The target is a YciI family protein from Ohtaekwangia sp.

Target sequence: MFFLYKLIPPRPTFAQDMTDQERTIMQEHIVYWTNLINARTGVLFGPVFDPGGVWGLGILETDSLEAAENICREDPAVKTGLNTFQVMQMHIGQIRA

Starting nanobody, numbered sequentially along the chain: QVQLVETGGGLVQAGGSLRLSCAASGNIEGIIIMGWFRQAPGKQRELVAAIDIAGNAVYADSVKGRFTISRDNTKGSVYLQMNSLKPEDTAVYYCAANTWDPGGYWTQYWGRGTQVTVSS

A model of the two together, with the target as the first chain:
Amino acid sequence: MFFLYKLIPPRPTFAQDMTDQERTIMQEHIVYWTNLINARTGVLFGPVFDPGGVWGLGILETDSLEAAENICREDPAVKTGLNTFQVMQMHIGQIRA
Amino acid sequence: QVQLVETGGGLVQAGGSLRLSCAASGNIEGIIIMGWFRQAPGKQRELVAAIDIAGNAVYADSVKGRFTISRDNTKGSVYLQMNSLKPEDTAVYYCAANTWDPGGYWTQYWGRGTQVTVSS
Repeated sequence: MFFLYKLIPPRPTFAQDMTDQERTIMQEHIVYWTNLINARTGVLFGPVFDPGGVWGLGILETDSLEAAENICREDPAVKTGLNTFQVMQMHIGQIRA
Repeated sequence: QVQLVETGGGLVQAGGSLRLSCAASGNIEGIIIMGWFRQAPGKQRELVAAIDIAGNAVYADSVKGRFTISRDNTKGSVYLQMNSLKPEDTAVYYCAANTWDPGGYWTQYWGRGTQVTVSS
């Protein structure tokens, strides 16, 4: 099963004006998702340049919505209370090799 | 590694205009946001304006309507048009770039800064 993860920043300018403490948390977030990619649980992740403010995208392959939610709750960006998130099931129609 | 060089600072009368330029060099393919920060004496560095690779711009409330940021993605350059300058705009202006490096790091690079002085 595939899931869309939306990481919601604490403010619209977050990607541009992180404090040093916020930047440290987001580096841990990047390490967390990089490990998910290497384990093949994560499919991709990165920033989305929305006119209303940059937010984070992730795609997960897991056995259930509960498994996906547990993975997202353990993201340092979420666990620290810095960001909130949404998770939704999706289908991959096509993906390049 | 990214290097940033600001130009265009100087002394200007209140009500005047300046145009700042920032040229990026090095591994510029990873740059996804460029912008301008400023720091006045005794104050914290603050965001002035930033623009992403999709062309979305953000501005500090204090400069909205007076400053315009633009970007040339092909050259790794960012520009800040500063109109209707006020003495309160006096600061060192720093170019900044945010990159997603191949090692998986979100890195922010800074220029050395350029002085802008607005006389009354």

All structures and binding outcomes here are computed predictions, and none has been checked by experiment.

## Mutant 1: Y105I

What happens when Y105I replaces an aromatic ring in the binder's CDR3 with a branched aliphatic side chain?

Prediction: Binding is essentially unchanged. Tyr105 rests against Gln27 in a target helix, whereas Ile105 only grazes it, and the binder's Leu47 also loses contact with target Asp17. Neither contact seems to contribute much. The starting design remains the parent.

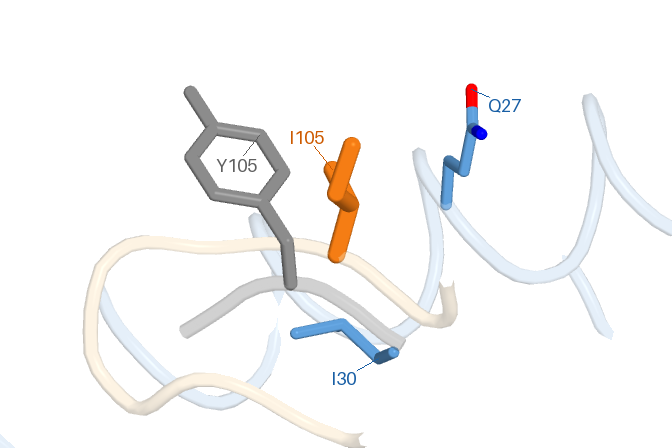
Y105I is shown with the old side chain in gray, the new one in orange, and target Gln27 and Ile30 in blue. Here and below, any dashes link polar atoms that lie close in one sampled model; the text counts only contacts that most of the models share.

## Mutant 2: D52Q, G104S

How does the binder respond to D52Q in CDR2 together with G104S in CDR3?

Prediction: Computed binding is far weaker. In the parent, Asp52 lies against target Phe49, while Gly104 brushes target Gln27 and Ile30. The mutant cannot be placed reliably on the target. Both substitutions add bulk, so crowding is plausible, but either could be responsible.

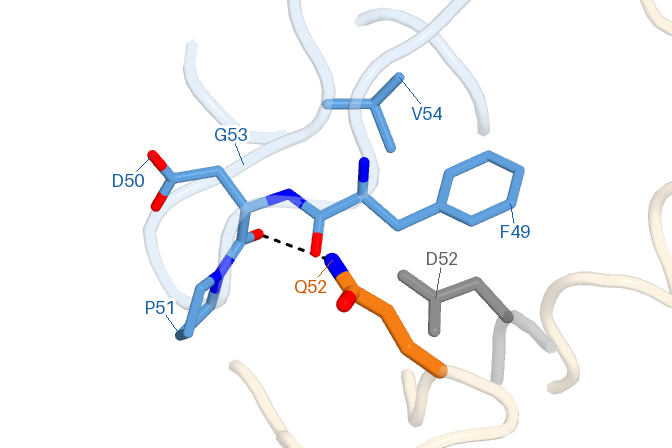
D52Q appears beside target Phe49, Asp50, Pro51 and Val54.

## Mutant 3: I32L, I33L, W106A

What comes of combining I32L and I33L in CDR1 with W106A in CDR3?

Prediction: This mutant is expected to bind more weakly. Leu32 keeps the contact with target Phe49, and position 33 shifts from target Gln16 to Ala15. Ala106 gains a hydrogen bond from its backbone to target Arg23 but gives up the tryptophan's packing against target Ala15 and Pro47. The binder's Leu47 and Tyr105 lose their packing too. Removing the large ring is a likely cost, though the leucines may share the blame.

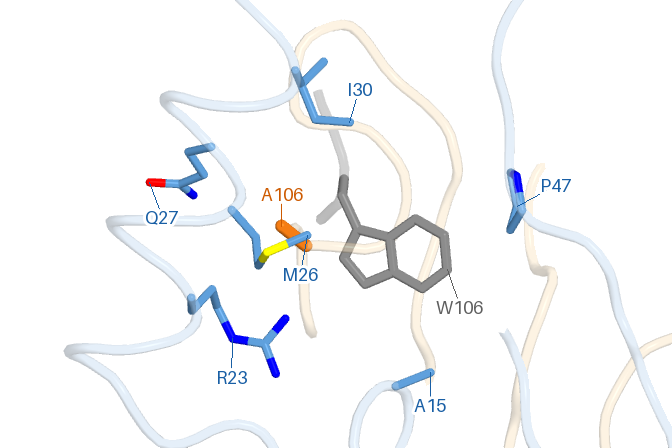
W106A is drawn among target Ala15, Arg23, Gln27 and Pro47.

## Mutant 4: A54G, N56D

What is the effect of A54G and N56D, both in CDR2?

Prediction: Modelled binding becomes much weaker, and no dependable complex emerges. The parent's Asn56 hydrogen-bonds to the backbone of target Phe49 and sits against Pro51, while its Ala54 just reaches Phe49. Aspartate has asparagine's shape but lacks its hydrogen-bond donor, and would bring a negative charge near target Asp50. That could explain the loss, as could a loop loosened by glycine.

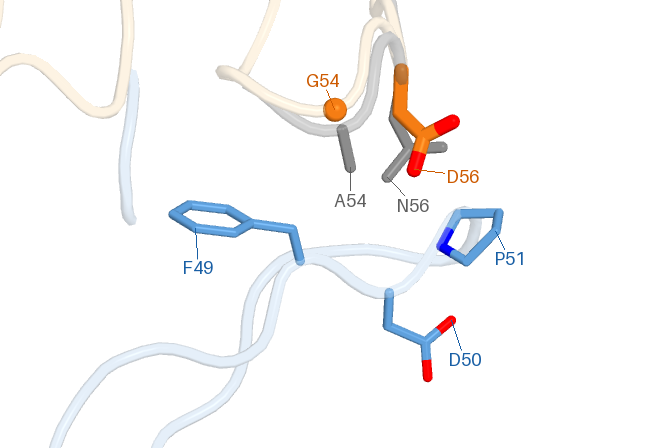
N56D and A54G are laid onto the parent's pose, next to target Phe49, Asp50 and Pro51.

## Mutant 5: N56G

What if N56G alone removes that CDR2 side chain?

Prediction: Binding comes out weaker. Gly56 makes no lasting contact, so the hydrogen bond to target Phe49 and the packing against Pro51 both disappear. A new contact between the binder's Trp106 and target Met18 does not make up for them. This single substitution suggests that Asn56 helps hold CDR2 to the target loop.

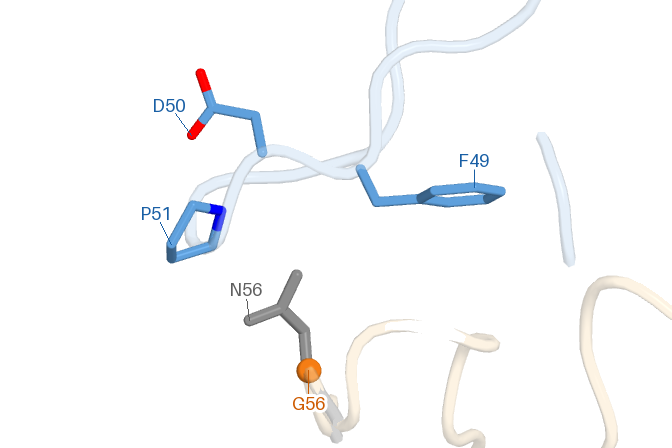
N56G is shown with target Phe49, Asp50 and Pro51.

## Mutant 6: D52F, N56W, V58E

How does CDR2 fare with D52F, N56W and V58E together?

Prediction: Far weaker binding is expected, with no trustworthy pose. The parent's Asp52 and Asn56 meet the target's Phe49 loop, and its Val58 lies against target Thr13 and Gln16. Two large rings and a new charge may overfill this surface, and the Asn56 amide is gone, but these effects cannot be separated.

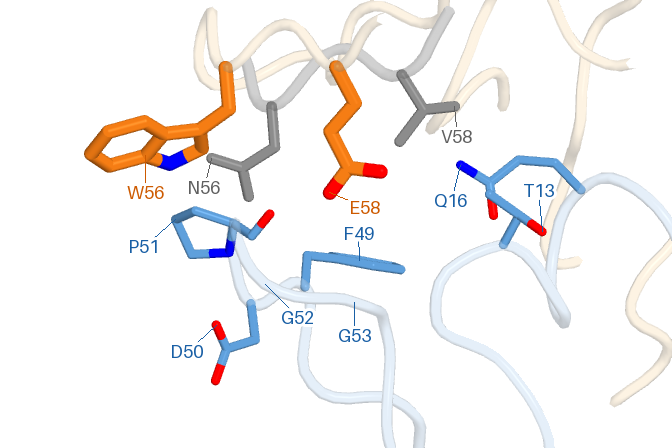
N56W and V58E appear with target Thr13, Gln16, Phe49 and Pro51.

## Mutant 7: G104E, Y105G

What follows when G104E adds an acid to CDR3 and Y105G removes the ring next to it?

Prediction: Computed binding stays about level, and the parent is kept. Gly104 skims target Gln27 and Ile30, while Glu104 skims only Gln27. Gly105 exchanges the tyrosine's packing against Gln27 for a faint touch on Ile30. As with Y105I, the ring appears dispensable.

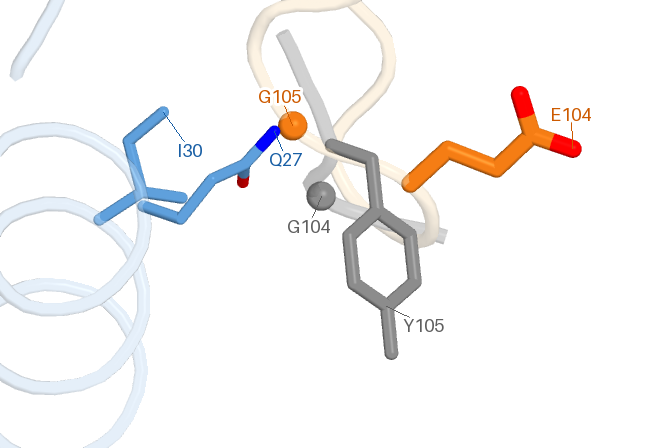
Y105G and G104E are drawn beside target Gln27 and Ile30.

## Mutant 8: I33F

What does I33F, a larger hydrophobic side chain in CDR1, do?

Prediction: It makes modelled binding weaker. Ile33 contacts target Gln16, and Phe33 extends this to Ala15, Phe49 and Val54, while the binder's Tyr105 loses its packing against target Gln27. The contacts alone do not explain the result. Perhaps the ring wedges into the interface and disturbs the fit elsewhere, so that touching more of the target brings no benefit.

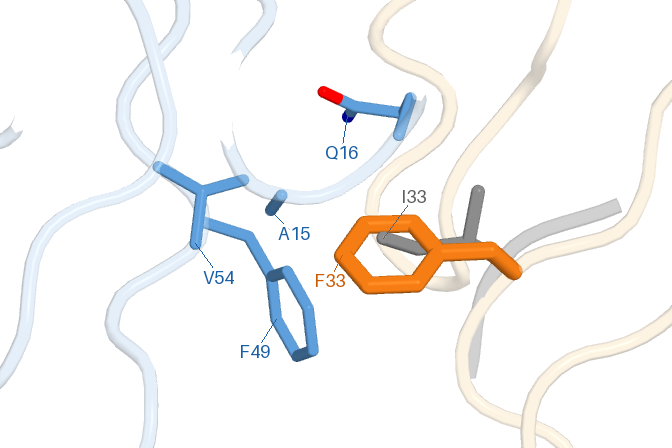
I33F is shown among target Ala15, Gln16, Phe49 and Val54.

## Mutant 9: T107E

How does a negative charge in CDR3, introduced by T107E, affect the design?

Prediction: Binding is stronger in the model. Neither Thr107 nor Glu107 holds a consistent contact with the target, so direct contacts do not account for the gain. Longer-range electrostatics or a change in the loop's preferred shape might. This mutant becomes the parent.

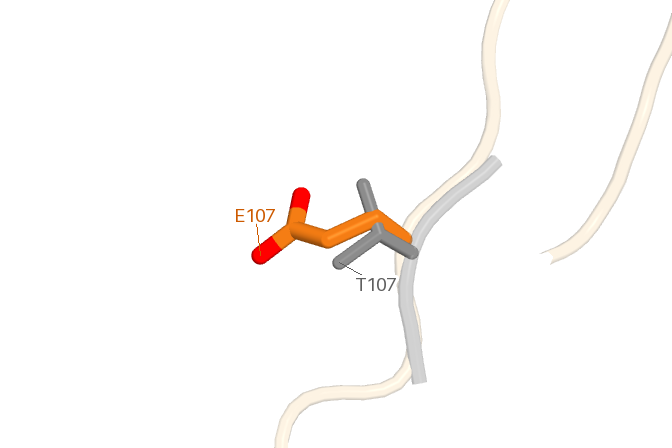
T107E is shown with no target residue close enough to be drawn.

## Mutant 10: Y105I, W106L, Q108R

What happens when CDR3 takes Y105I, W106L and Q108R at once?

Prediction: Expected binding is much the same, so the parent stays. Ile105 loses the tyrosine's light touch on target Gln27. In this parent, Trp106 lies against target Ala15 and hydrogen-bonds through its backbone to Gln27. Leu106 keeps that bond but packs against target Ile30 instead. Arg108 trades the glutamine's hydrogen bond to target Arg23 for bonds to the backbone of Gln16 and Met18. Gains and losses may cancel.

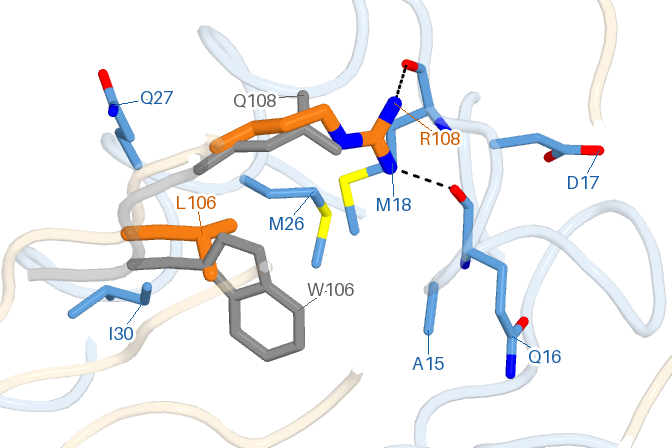
W106L and Q108R appear with target Ala15, Gln16, Met18, Gln27 and Ile30.

## Mutant 11: I32L, A50W, Y105R

What results from a substitution in each CDR, namely I32L, A50W and Y105R?

Prediction: Computed binding is much weaker, and the binder finds no convincing position. In the parent, Ile32 meets target Phe49, Ala50 sits against target Gln16, and Tyr105 grazes target Gln27. Since position 105 has accepted very different residues and I32L is conservative, a tryptophan forced into an alanine's space is the main suspect, though it is not tested alone.

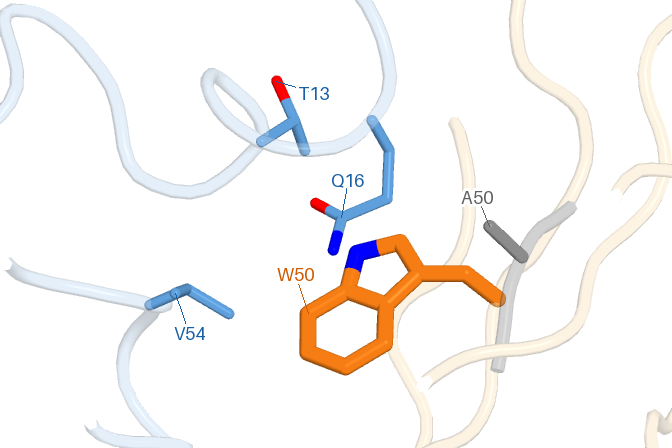
A50W is drawn with target Thr13, Gln16 and Val54.

## Mutant 12: N98L

What if N98L swaps a CDR3 amide for a hydrophobic side chain of similar size?

Prediction: The mutant is expected to bind far more weakly, with no reliable pose. Asn98 hydrogen-bonds to the backbone of target Ala15, which a leucine side chain cannot do. With the rest of CDR3 as it is in this parent, either that bond seems to matter or leucine fits poorly.

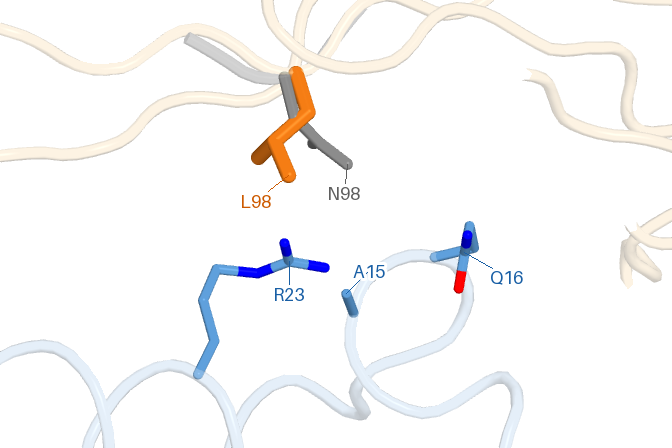
N98L is shown near target Ala15, Gln16 and Arg23.

## Mutant 13: N56L, W106Y

How do N56L in CDR2 and W106Y in CDR3 work together?

Prediction: They leave modelled binding much weaker and the complex poorly defined. Leucine cannot reproduce the side-chain hydrogen bond from Asn56 to the backbone of target Phe49, and tyrosine may sit differently from Trp106 against target Ala15. The earlier Asn56 mutants point toward position 56, without clearing W106Y.

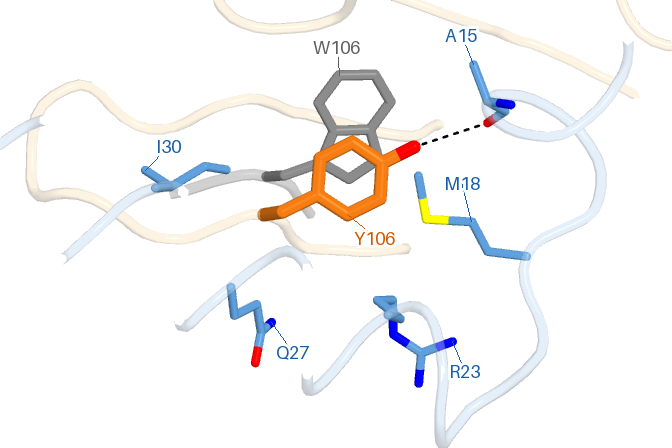
W106Y appears among target Ala15, Met18, Arg23, Gln27 and Ile30.

## Mutant 14: I33L, N56R, N98Y

What is the outcome of I33L, N56R and N98Y, spread across the three CDRs?

Prediction: Binding is computed to be far weaker, and the new contacts cannot be read with confidence. The parent's Ile33 lies against target Ala15 and Gln16, while its Asn56 and Asn98 bond to the target backbone at Phe49 and Ala15, respectively. Replacing both short amides with bulky residues plausibly disrupts both patches.

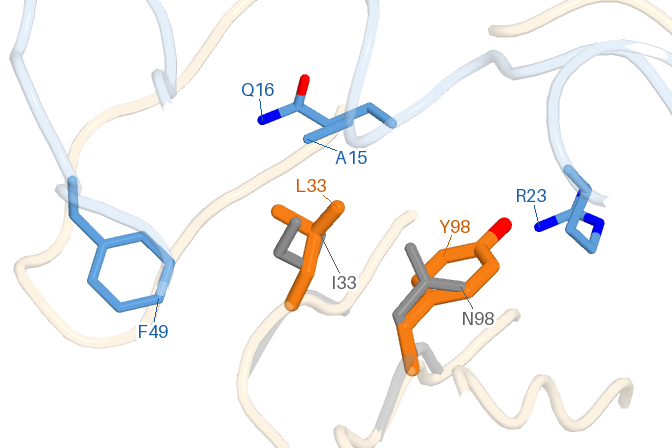
I33L and N98Y are laid onto the parent's pose, with target Ala15, Gln16, Arg23 and Phe49.

## Mutant 15: N98L, Y105I, W106L

What happens when N98L is combined with Y105I and W106L in CDR3?

Prediction: Stronger binding is expected. Leu98 gives up the hydrogen bond to target Ala15 and packs against Met18. Leu106 leaves target Ala15 for Arg23 and Ile30 while keeping its backbone bond to Gln27, which position 105 still only grazes. Elsewhere, the binder's Ala54 settles against target Phe49, its Val58 leaves target Thr13, and its Gln108 loses the hydrogen bond to target Arg23.

N98L alone is very damaging in the model, and the other two substitutions make little difference alongside Q108R, so the effects depend on context. One possibility is that removing the bulky Trp106 lets Leu98 reach a hydrophobic partner. All three substitutions pass into the new parent.

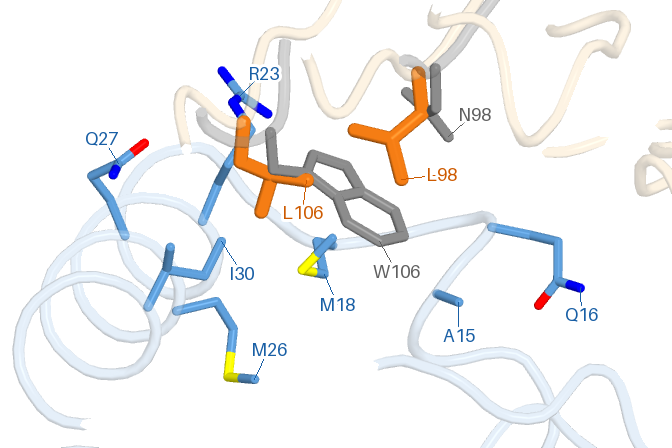
W106L and N98L are drawn with target Ala15, Met18, Arg23, Gln27 and Ile30.

## Mutant 16: I53V, V58T, G104N

What do I53V and V58T in CDR2 do alongside G104N in CDR3?

Prediction: Modelled binding hardly moves, and the parent is retained. Val53 preserves the contact with target Phe49, but Thr58 only brushes target Thr13 and Gln16, where valine packed against Gln16. Asn104 keeps the glycine's backbone bond to target Gln27, and adds packing against Ile30 and a hydrogen bond to Thr34. The additions may be offset by the looser fit at position 58, or may simply be worth little.

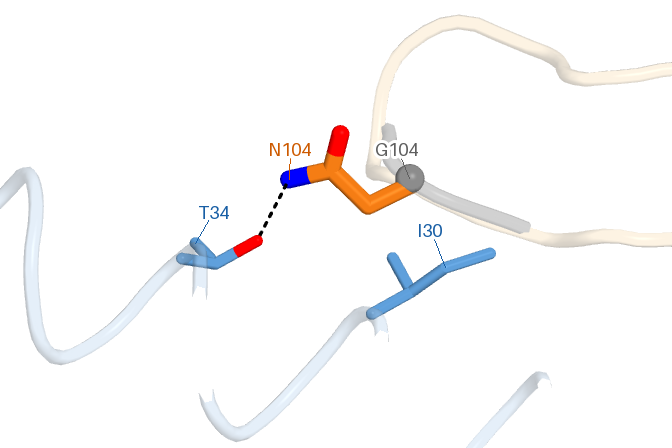
G104N is shown beside target Ile30 and Thr34.

## Mutant 17: G30S, Q108R

How does the binder fare with G30S in CDR1 and Q108R in CDR3?

Prediction: Computed binding is stronger, and both substitutions are kept. Binder position 30 has no persistent target contact before or after. Gln108 rests against target Arg23, whereas Arg108 hydrogen-bonds to the backbone of target Ala15, Gln16 and Met18. Arginine's long reach and multiple donors suit the carbonyls typically exposed at the end of a helix.

Target Arg23 now forms a salt bridge with the binder's Glu107 and a hydrogen bond with the backbone of Leu106, although Leu98 loses contact with target Met18. Q108R looks the likelier cause, but it is not isolated from G30S, and mutant 10 carries it with no net gain.

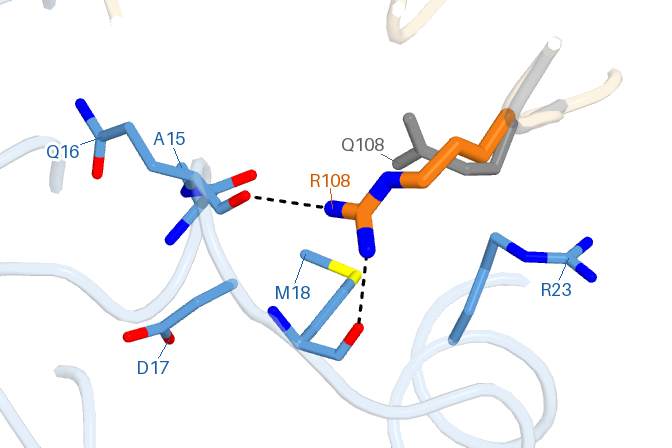
Q108R appears with target Ala15, Gln16, Asp17, Met18 and Arg23.

## The final design

Mutant 17 is the best design overall, with predicted binding far stronger than at the start and a confidently modelled interface. It carries G30S, N98L, Y105I, W106L, T107E and Q108R.

Final sequence: QVQLVETGGGLVQAGGSLRLSCAASGNIESIIIMGWFRQAPGKQRELVAAIDIAGNAVYADSVKGRFTISRDNTKGSVYLQMNSLKPEDTAVYYCAALTWDPGGILERYWGRGTQVTVSS

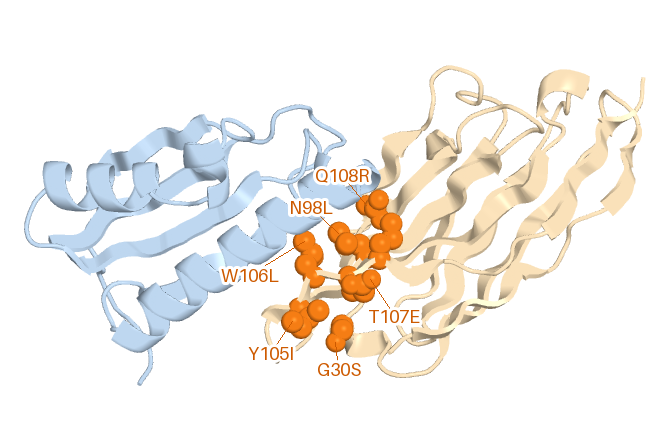
The whole final complex is shown with the target in pale blue, the binder in pale orange, and side chains that differ from the start as orange spheres.

## What does this target want from a binder?

The predictions favor keeping the small and medium side chains that surround target Phe49: the binder's Ile32, Asp52, Ile53 and Ala54. Next to them, Asn56 supplies an amide for the target backbone, and every mutant that replaces it has weaker predicted binding. The binder's Ile33, Ala50 and Val58 give target Gln16 a compact aliphatic surface. Trp100 covers target Ile30, Phe45 and Pro47, although no substitution tests its importance.

Elsewhere in CDR3, the predictions favor a set of residues that work together: leucines at both 98 and 106, an acid at 107 to pair with target Arg23, and an arginine at 108 to reach the target backbone around Gln16. Positions 104 and 106 hold target Gln27 through their backbones, and the side chains at 104 and 105 have room to vary.

The predictions argue against phenylalanine at 33 and against leucine at 98 while Trp106 remains. Less certainly, because those substitutions come in groups, they also disfavor extra bulk at 50 or 52 and trimming 106 down to alanine.